The surface this antibody Fv covered was mostly beta strand, bordered by loops and the ends of helices. It belongs to a nuclear transport factor 2 family protein from Lactobacillaceae, and it mixes small and hydrophobic side chains with scattered charges.

Target sequence: MISQAQQHQKIQTYFQMWLNRDWSRLADLFTSNCVYEECYGPVYRNFAEIQQWINHQKQKQVVTAWPIHEFIDAGPTVIVTWTFAAREQTSYLFDGVSIIHFAADGRFDQVREFEAKHERRYPYENAETKKY

Starting antibody: VH: QVQLVQSGAEVKETGESLNISCKVSGNSFTYEYISWVRQMPGNGLEWMGRILPVVSYKNYRPSFQGHVTISADKSTSTAYLQWRSLKASDTAMYYCARSPAPQGRYAKGDEDRNIWGQGTMVTVSS VL: EIVMTQSPLTLPVTPGAPASISCRSSQSTDDKVYKRFLDWYLQKPGQSPQLLIYLLSKRASGVPDRFSGSGSGTDFTLKISRVEAEDVGVYYCMQDLQHQDFGQGTRLEIK

In silico complex, binder last:
Amino acid sequence: MISQAQQHQKIQTYFQMWLNRDWSRLADLFTSNCVYEECYGPVYRNFAEIQQWINHQKQKQVVTAWPIHEFIDAGPTVIVTWTFAAREQTSYLFDGVSIIHFAADGRFDQVREFEAKHERRYPYENAETKKY
Amino acid sequence: QVQLVQSGAEVKETGESLNISCKVSGNSFTYEYISWVRQMPGNGLEWMGRILPVVSYKNYRPSFQGHVTISADKSTSTAYLQWRSLKASDTAMYYCARSPAPQGRYAKGDEDRNIWGQGTMVTVSS
Amino acid sequence: EIVMTQSPLTLPVTPGAPASISCRSSQSTDDKVYKRFLDWYLQKPGQSPQLLIYLLSKRASGVPDRFSGSGSGTDFTLKISRVEAEDVGVYYCMQDLQHQDFGQGTRLEIK
């Protein structure tokens, strides 16, 4: 099992591949049977499908920002919170969470992504004490 | 109507610091990419870098990395271009420009337009 | 980093005649984003640059339909069907990916 610092570095390296559009070392990060669940619904069942997805996705999407906000460590699992900004025909941004499980050799064997709205509302920020 | 209003012309000496500003009117500064573009006298446009204020994400052209700092202040809707030590070759017109703004997961219409500031002339004498 | 090479660098045009400006990207990959995210700007004398064309072929708001953009592979073209006096200035292509890489500019002049 690799250290937490090494786990964080591999996750940061993966994000940088999208930001730099350089996936030449992608195989160093994923086990051959890694399952990748996108927050949009698609599931990639192994590394060959992950590579196919990236080969297609890079033709329509430019990732413009993907800052990591927090790592939450749980042994072989790391939870990563982030904001994602990208451009296709138009620009978009959302918050997200990745739950990433590490195999014994230190590669990802499961990635699960979840999407959240970036904009926060405070529905009670202007609430007044009212009498009935 | 979004407008980008830049700070006034600067006359400086080599080695001095400088901070020039780009104030964005309207509601969308936080989610706009703000770029800085240099135009040396008699020359074309040269992108220096950009910032996405919502997450303070900066991206520099490698030749400018370490020479300038791009920053933003969300509370004043202002982007900044900063030098710690000016060079004579920094003499140029500097523009800020709005890049396409991110929106939630689905973006509406054709709001992906660049809008430019009026420019800030910086003259650096040795 | 991508180098955008424009030709011609100076383009004298008779009023009412068509004009064509070429731009070539140094990027050789087949990724469609390198074709899609291509913009054109006009800088009129004494003014800030203004957007003419974005996403390869879409005209910005207020841009006359005499302006059109196209591209194939690494080669991009801005066409003006009938040049008017107000079209004088320097035209720049720009590829907008990780960086915003401008071409060196084409000066359009009325002769």

Numbering runs sequentially along each chain. Antibody residues are labelled heavy or light, and all others belong to the target. At the start, heavy CDR-H3 lay along the target's S91 to L93 strand, while the light chain gathered around V62 and formed salt bridges with R21, K58 and R87. All structures and binding effects described here were predicted by a computer model, not measured at the bench.

## Round 1: heavy 104 and light 37

Heavy G104I + light F37K was predicted to be very harmful against the starting design. The CDR-H3 glycine had only grazed Y92, L93 and E119, while the CDR-L1 phenylalanine had rested on V62, R87 and E88. The variant could not be placed reliably on the target. Isoleucine may have restricted the loop, or lysine may have been repelled by R87. Neither was kept.

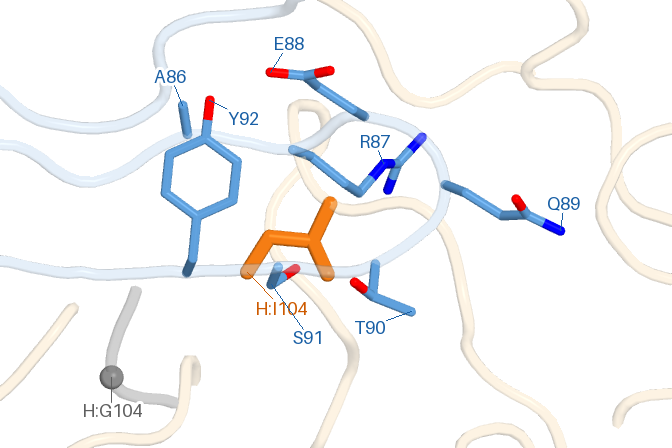
Heavy G104I laid onto the earlier pose near R87, S91 and Y92, with the old side chain gray, the new one orange and target residues blue. These views use one predicted model apiece and draw its polar contacts as dashes; some don't hold up in repeat predictions, and the text doesn't count them.

## Round 2: heavy 55 and 102

Heavy V55I + heavy P102V came out ahead in the prediction and became the running best. Both positions kept their partners: P67 and T83 for heavy 55 in CDR-H2, and S91, Y92 and L93 for heavy 102 in CDR-H3. Elsewhere, heavy Y31 left H118 and light Q98 lost its hydrogen bond to N20. Isoleucine adds hydrophobic surface and valine suits an extended backbone, but their contributions could not be separated.

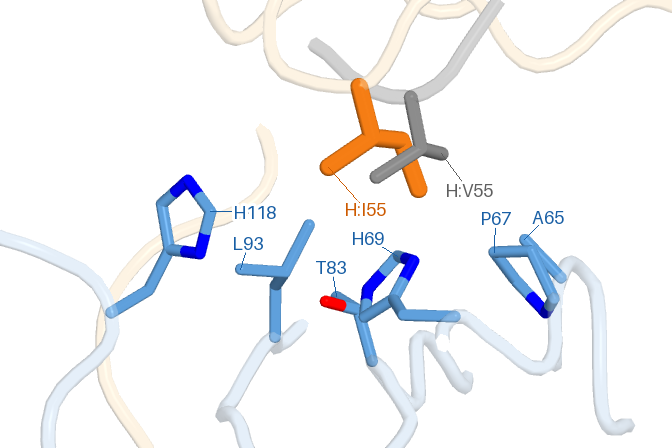
Heavy V55I beside the target's P67, T83 and L93.

## Round 3: heavy 107 and light 37

Heavy A107K + light F37I was expected to hurt badly and was dropped. The CDR-H3 alanine had brushed T90 and S91, and the phenylalanine had covered V62, R87 and E88. With no dependable pose for the variant, the cause stayed open: a long, charged lysine might not fit, or isoleucine might replace a flat ring poorly.

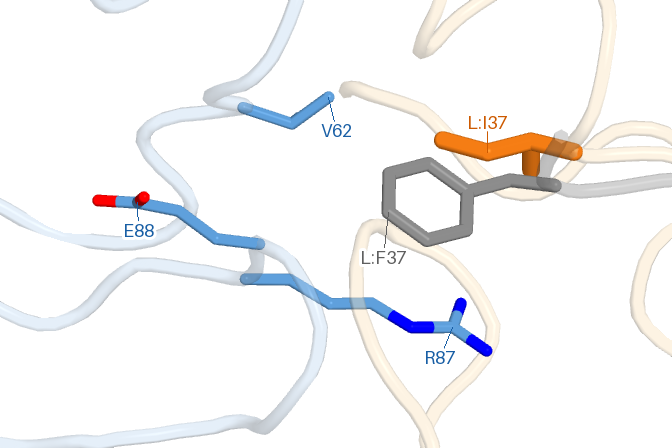
Light F37I laid onto the earlier pose, with the target's V62, R87 and E88.

## Round 4: light 55

Light L55V was computed to be unfavorable, so leucine stayed. This CDR-L2 position only skimmed R87 with either side chain. Farther away, heavy Q103 lost its backbone hydrogen bond to S91, heavy G104 gained one to L93, and light D31 came off Q59. The leucine may have supported neighboring loops, since its own contact explained little.

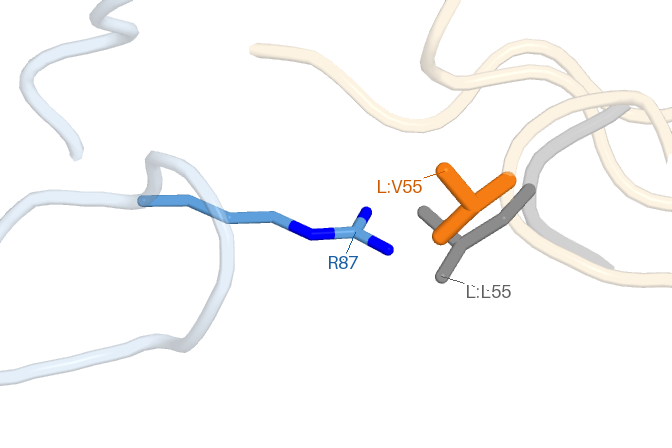
Light L55V near the target's R87.

## Round 5: light 97

Trimming a CDR-L3 side chain with light L97V was expected to help, and the edit joined the running best. Valine sat against V62 as leucine had. Next door, light Q98 regained its hydrogen bond to the N20 backbone, although light D31 lost its packing on Q59. The shorter side chain plausibly let the loop settle closer while keeping the hydrophobic contact.

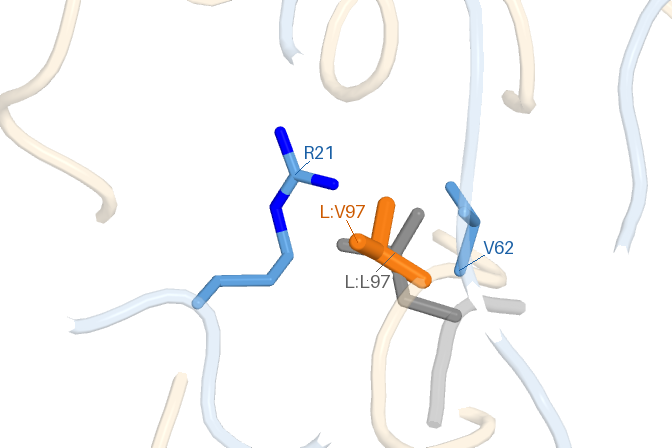
Light L97V with the target's V62 and R21.

## Round 6: heavy 54

Heavy V54L came out behind in the prediction and was not kept. The CDR-H2 valine had lightly touched L93 and H118, whereas leucine brushed only H118. The longer side chain bought no new packing, and so small a contact change did not clearly explain the result.

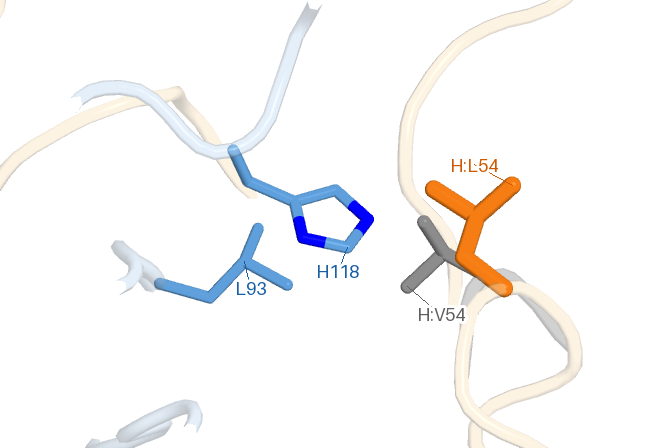
Heavy V54L near the target's L93 and H118.

## Round 7: heavy 33

Heavy Y33W was predicted to be helpful and was carried forward. The CDR-H1 tyrosine had packed against T64 and hydrogen bonded to it, including to its backbone. Tryptophan gave up those bonds but spread across both T64 and A65. Heavy I55 also gained packing on L93, heavy Q103 a backbone bond to L93, and heavy R105 packing on F94. Broad coverage of these small strand residues seemed worth more than the hydroxyl's bonds.

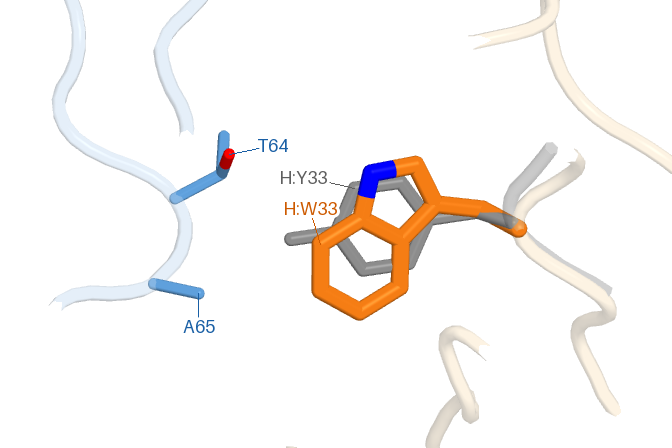
Heavy Y33W against the target's T64 and A65.

## Round 8: heavy 106 and light 37

Heavy Y106S + light F37L was computed to be unfavorable, leaving the running best unchanged. In CDR-H3, serine grazed T90 where tyrosine had grazed E115. Light L37 held V62 and R87 but missed E88. Heavy V102 traded packing on S91 and L93 for backbone hydrogen bonds, and heavy I55 left L93. Losing either ring could have unsettled the fit.

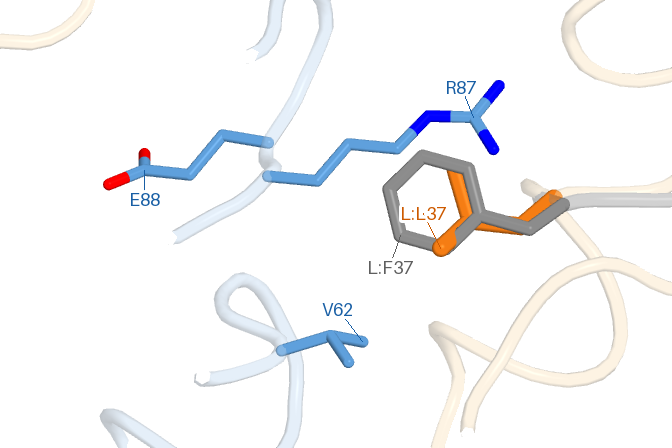
Light F37L with the target's V62, R87 and E88.

## Round 9: heavy 100

The prediction put heavy P100Y ahead, making it the new running best. The CDR-H3 proline had hardly reached S91, while tyrosine lay against both S91 and R87. Heavy R105 added contact with Y92, though light F37 let go of E88 and light Q98 stopped packing on N20. Aromatic rings pair well with arginine's flat charged group, and this one probably filled unused space.

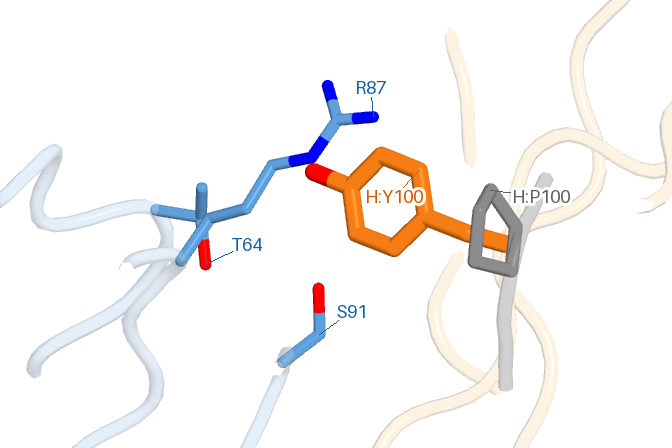
Heavy P100Y among the target's T64, R87 and S91.

## Round 10: heavy 55 and 101

Heavy I55Y + heavy A101Q fell far behind in the prediction and was discarded. Tyrosine exchanged isoleucine's packing on P67 and L93 for H69 and H118, kept T83, and hydrogen bonded to H69 and T83. In CDR-H3, glutamine pressed on S91 and Y92, where alanine had only skimmed S91. Meanwhile heavy Y100 lost R87 and S91, suggesting that one or both larger residues displaced the loop.

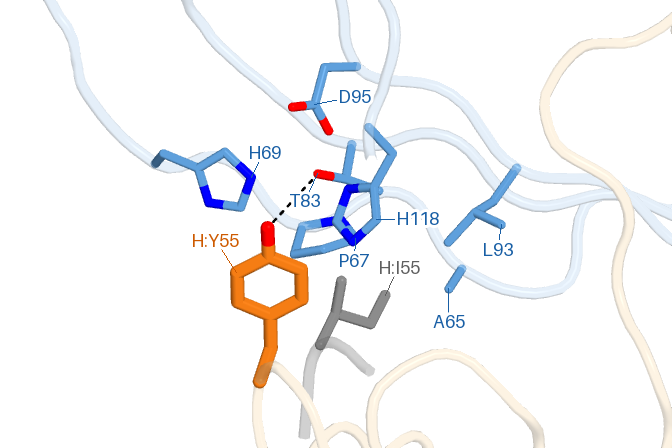
Heavy I55Y with the target's P67, H69, T83, L93 and H118.

## Round 11: heavy 54

Heavy V54T was expected to hurt, and valine remained. Threonine, similar in shape but polar, packed on H118 and hydrogen bonded to it. However, heavy I55 lost L93, and heavy Y100 lost R87 and S91. Like leucine earlier, threonine gave up the light touch on L93, so valine may have helped seat CDR-H2 there.

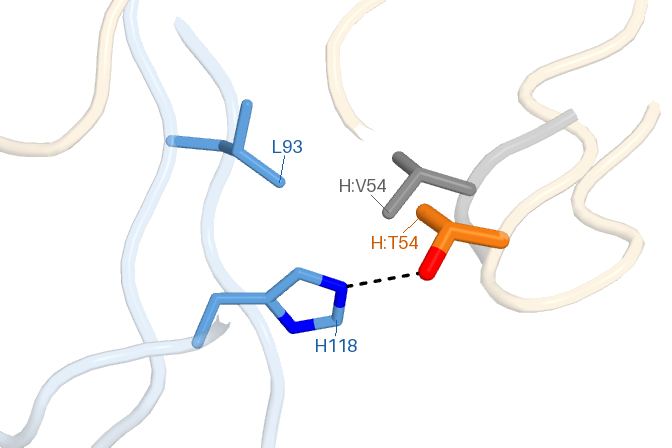
Heavy V54T beside the target's H118 and L93.

## Round 12: heavy 112

Heavy D112E made essentially no predicted difference and was not adopted. The CDR-H3 aspartate had no lasting contact with the target, and the longer glutamate just reached R87. Despite the opposite charges, no salt bridge formed.

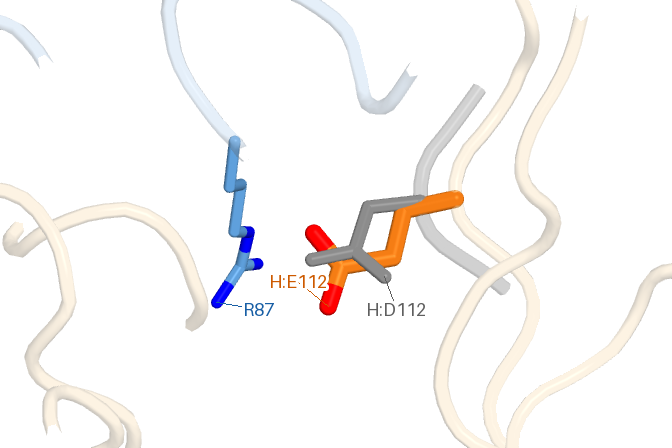
Heavy D112E near the target's R87.

## Round 13: heavy 103

Heavy Q103E was predicted to be harmless but offered no gain, so glutamine stayed. Both residues made backbone-to-backbone hydrogen bonds with S91 and L93, and light Q98 picked up packing on N20. Because this CDR-H3 position held on through its main chain, the added charge probably mattered little.

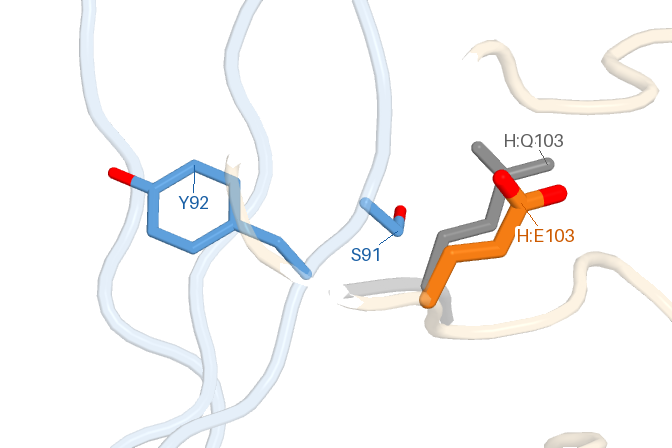
Heavy Q103E alongside the target's S91 and Y92.

## Round 14: heavy 112 and light 37

Heavy D112F + light F37S was computed to be strongly unfavorable and was set aside. The new heavy phenylalanine only grazed R87, from a position that had made no stable contact. Light S37 lost the old ring's hold on V62 and R87 altogether. That vacancy was the more obvious suspect, though neither edit was tried alone.

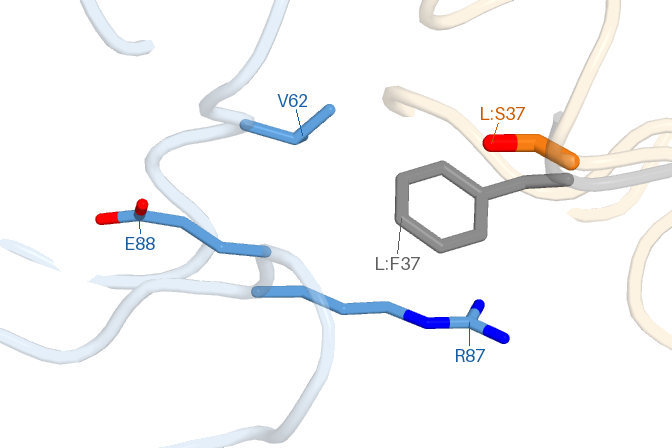
Light F37S with the target's V62, R87 and E88.

## Round 15: heavy 55

On its own, heavy I55Y was predicted to be very harmful, so isoleucine was retained. Tyrosine kept P67 and T83, added H69 and H118, and again hydrogen bonded to H69 and T83, but it lost L93. Once more heavy Y100 came off R87 and S91, and heavy V102 stopped packing on S91. This edit was thus enough for a large predicted loss without heavy A101Q, perhaps because its bulk shifted the heavy chain.

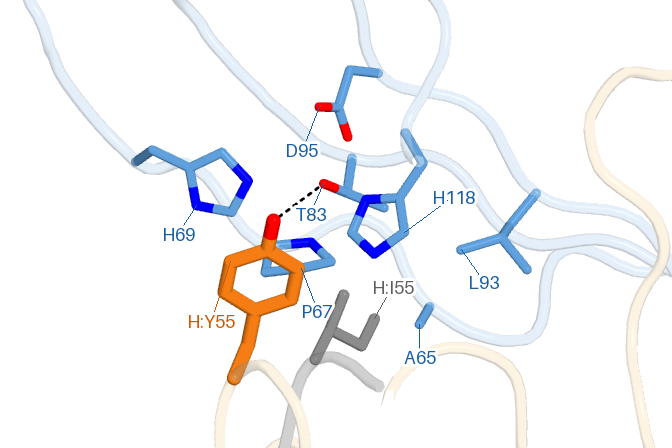
Heavy I55Y among the target's P67, H69, T83, L93 and H118.

## What this target wants

The best design overall emerged in round 9, carrying heavy Y33W + heavy V55I + heavy P100Y + heavy P102V + light L97V. It came out far ahead of the start in the prediction, with a confidently modelled interface.

Final antibody: VH: QVQLVQSGAEVKETGESLNISCKVSGNSFTYEWISWVRQMPGNGLEWMGRILPVISYKNYRPSFQGHVTISADKSTSTAYLQWRSLKASDTAMYYCARSYAVQGRYAKGDEDRNIWGQGTMVTVSS VL: EIVMTQSPLTLPVTPGAPASISCRSSQSTDDKVYKRFLDWYLQKPGQSPQLLIYLLSKRASGVPDRFSGSGSGTDFTLKISRVEAEDVGVYYCMQDVQHQDFGQGTRLEIK

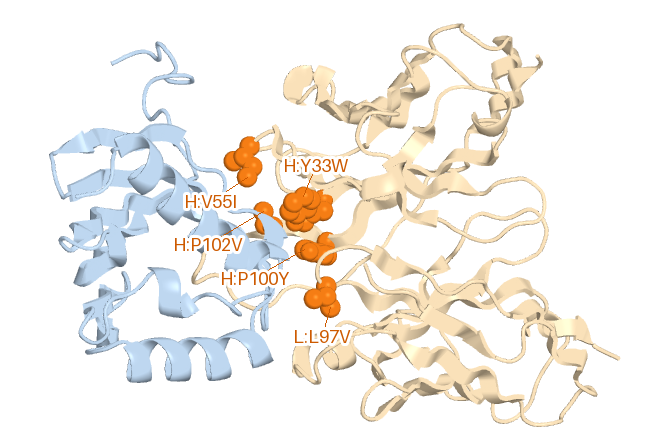
The whole final complex, with the target pale blue, the antibody pale orange and side chains that differ from the start as orange spheres.

The predictions favored broad aromatic rings at two places: heavy W33 over T64 and A65, and heavy Y100 against R87 and S91. Elsewhere they favored compact hydrophobic side chains, with light V97 on V62 and heavy V54 near L93. Heavy I55 on P67, T83 and L93 and heavy V102 along S91 to L93 fit that pattern, although they arrived together.

Polar contacts completed the modelled interface. Heavy 103 paired its backbone with the target strand and accepted glutamine or glutamate. Salt bridges joined heavy R105 to E115, light D31 to R21 and K58, and light D96 to R87, though none was tested by an edit.

The predictions argued against tyrosine at heavy 55, leucine or threonine at heavy 54, and shortening light L55 to valine. Light F37 looked worth keeping on V62 and R87, since every variant replacing it fell behind, albeit always with a second edit. New hydrogen bonds at H69, T83 or H118 did not pay off in the predictions when the packing around R87, S91 and L93 was lost.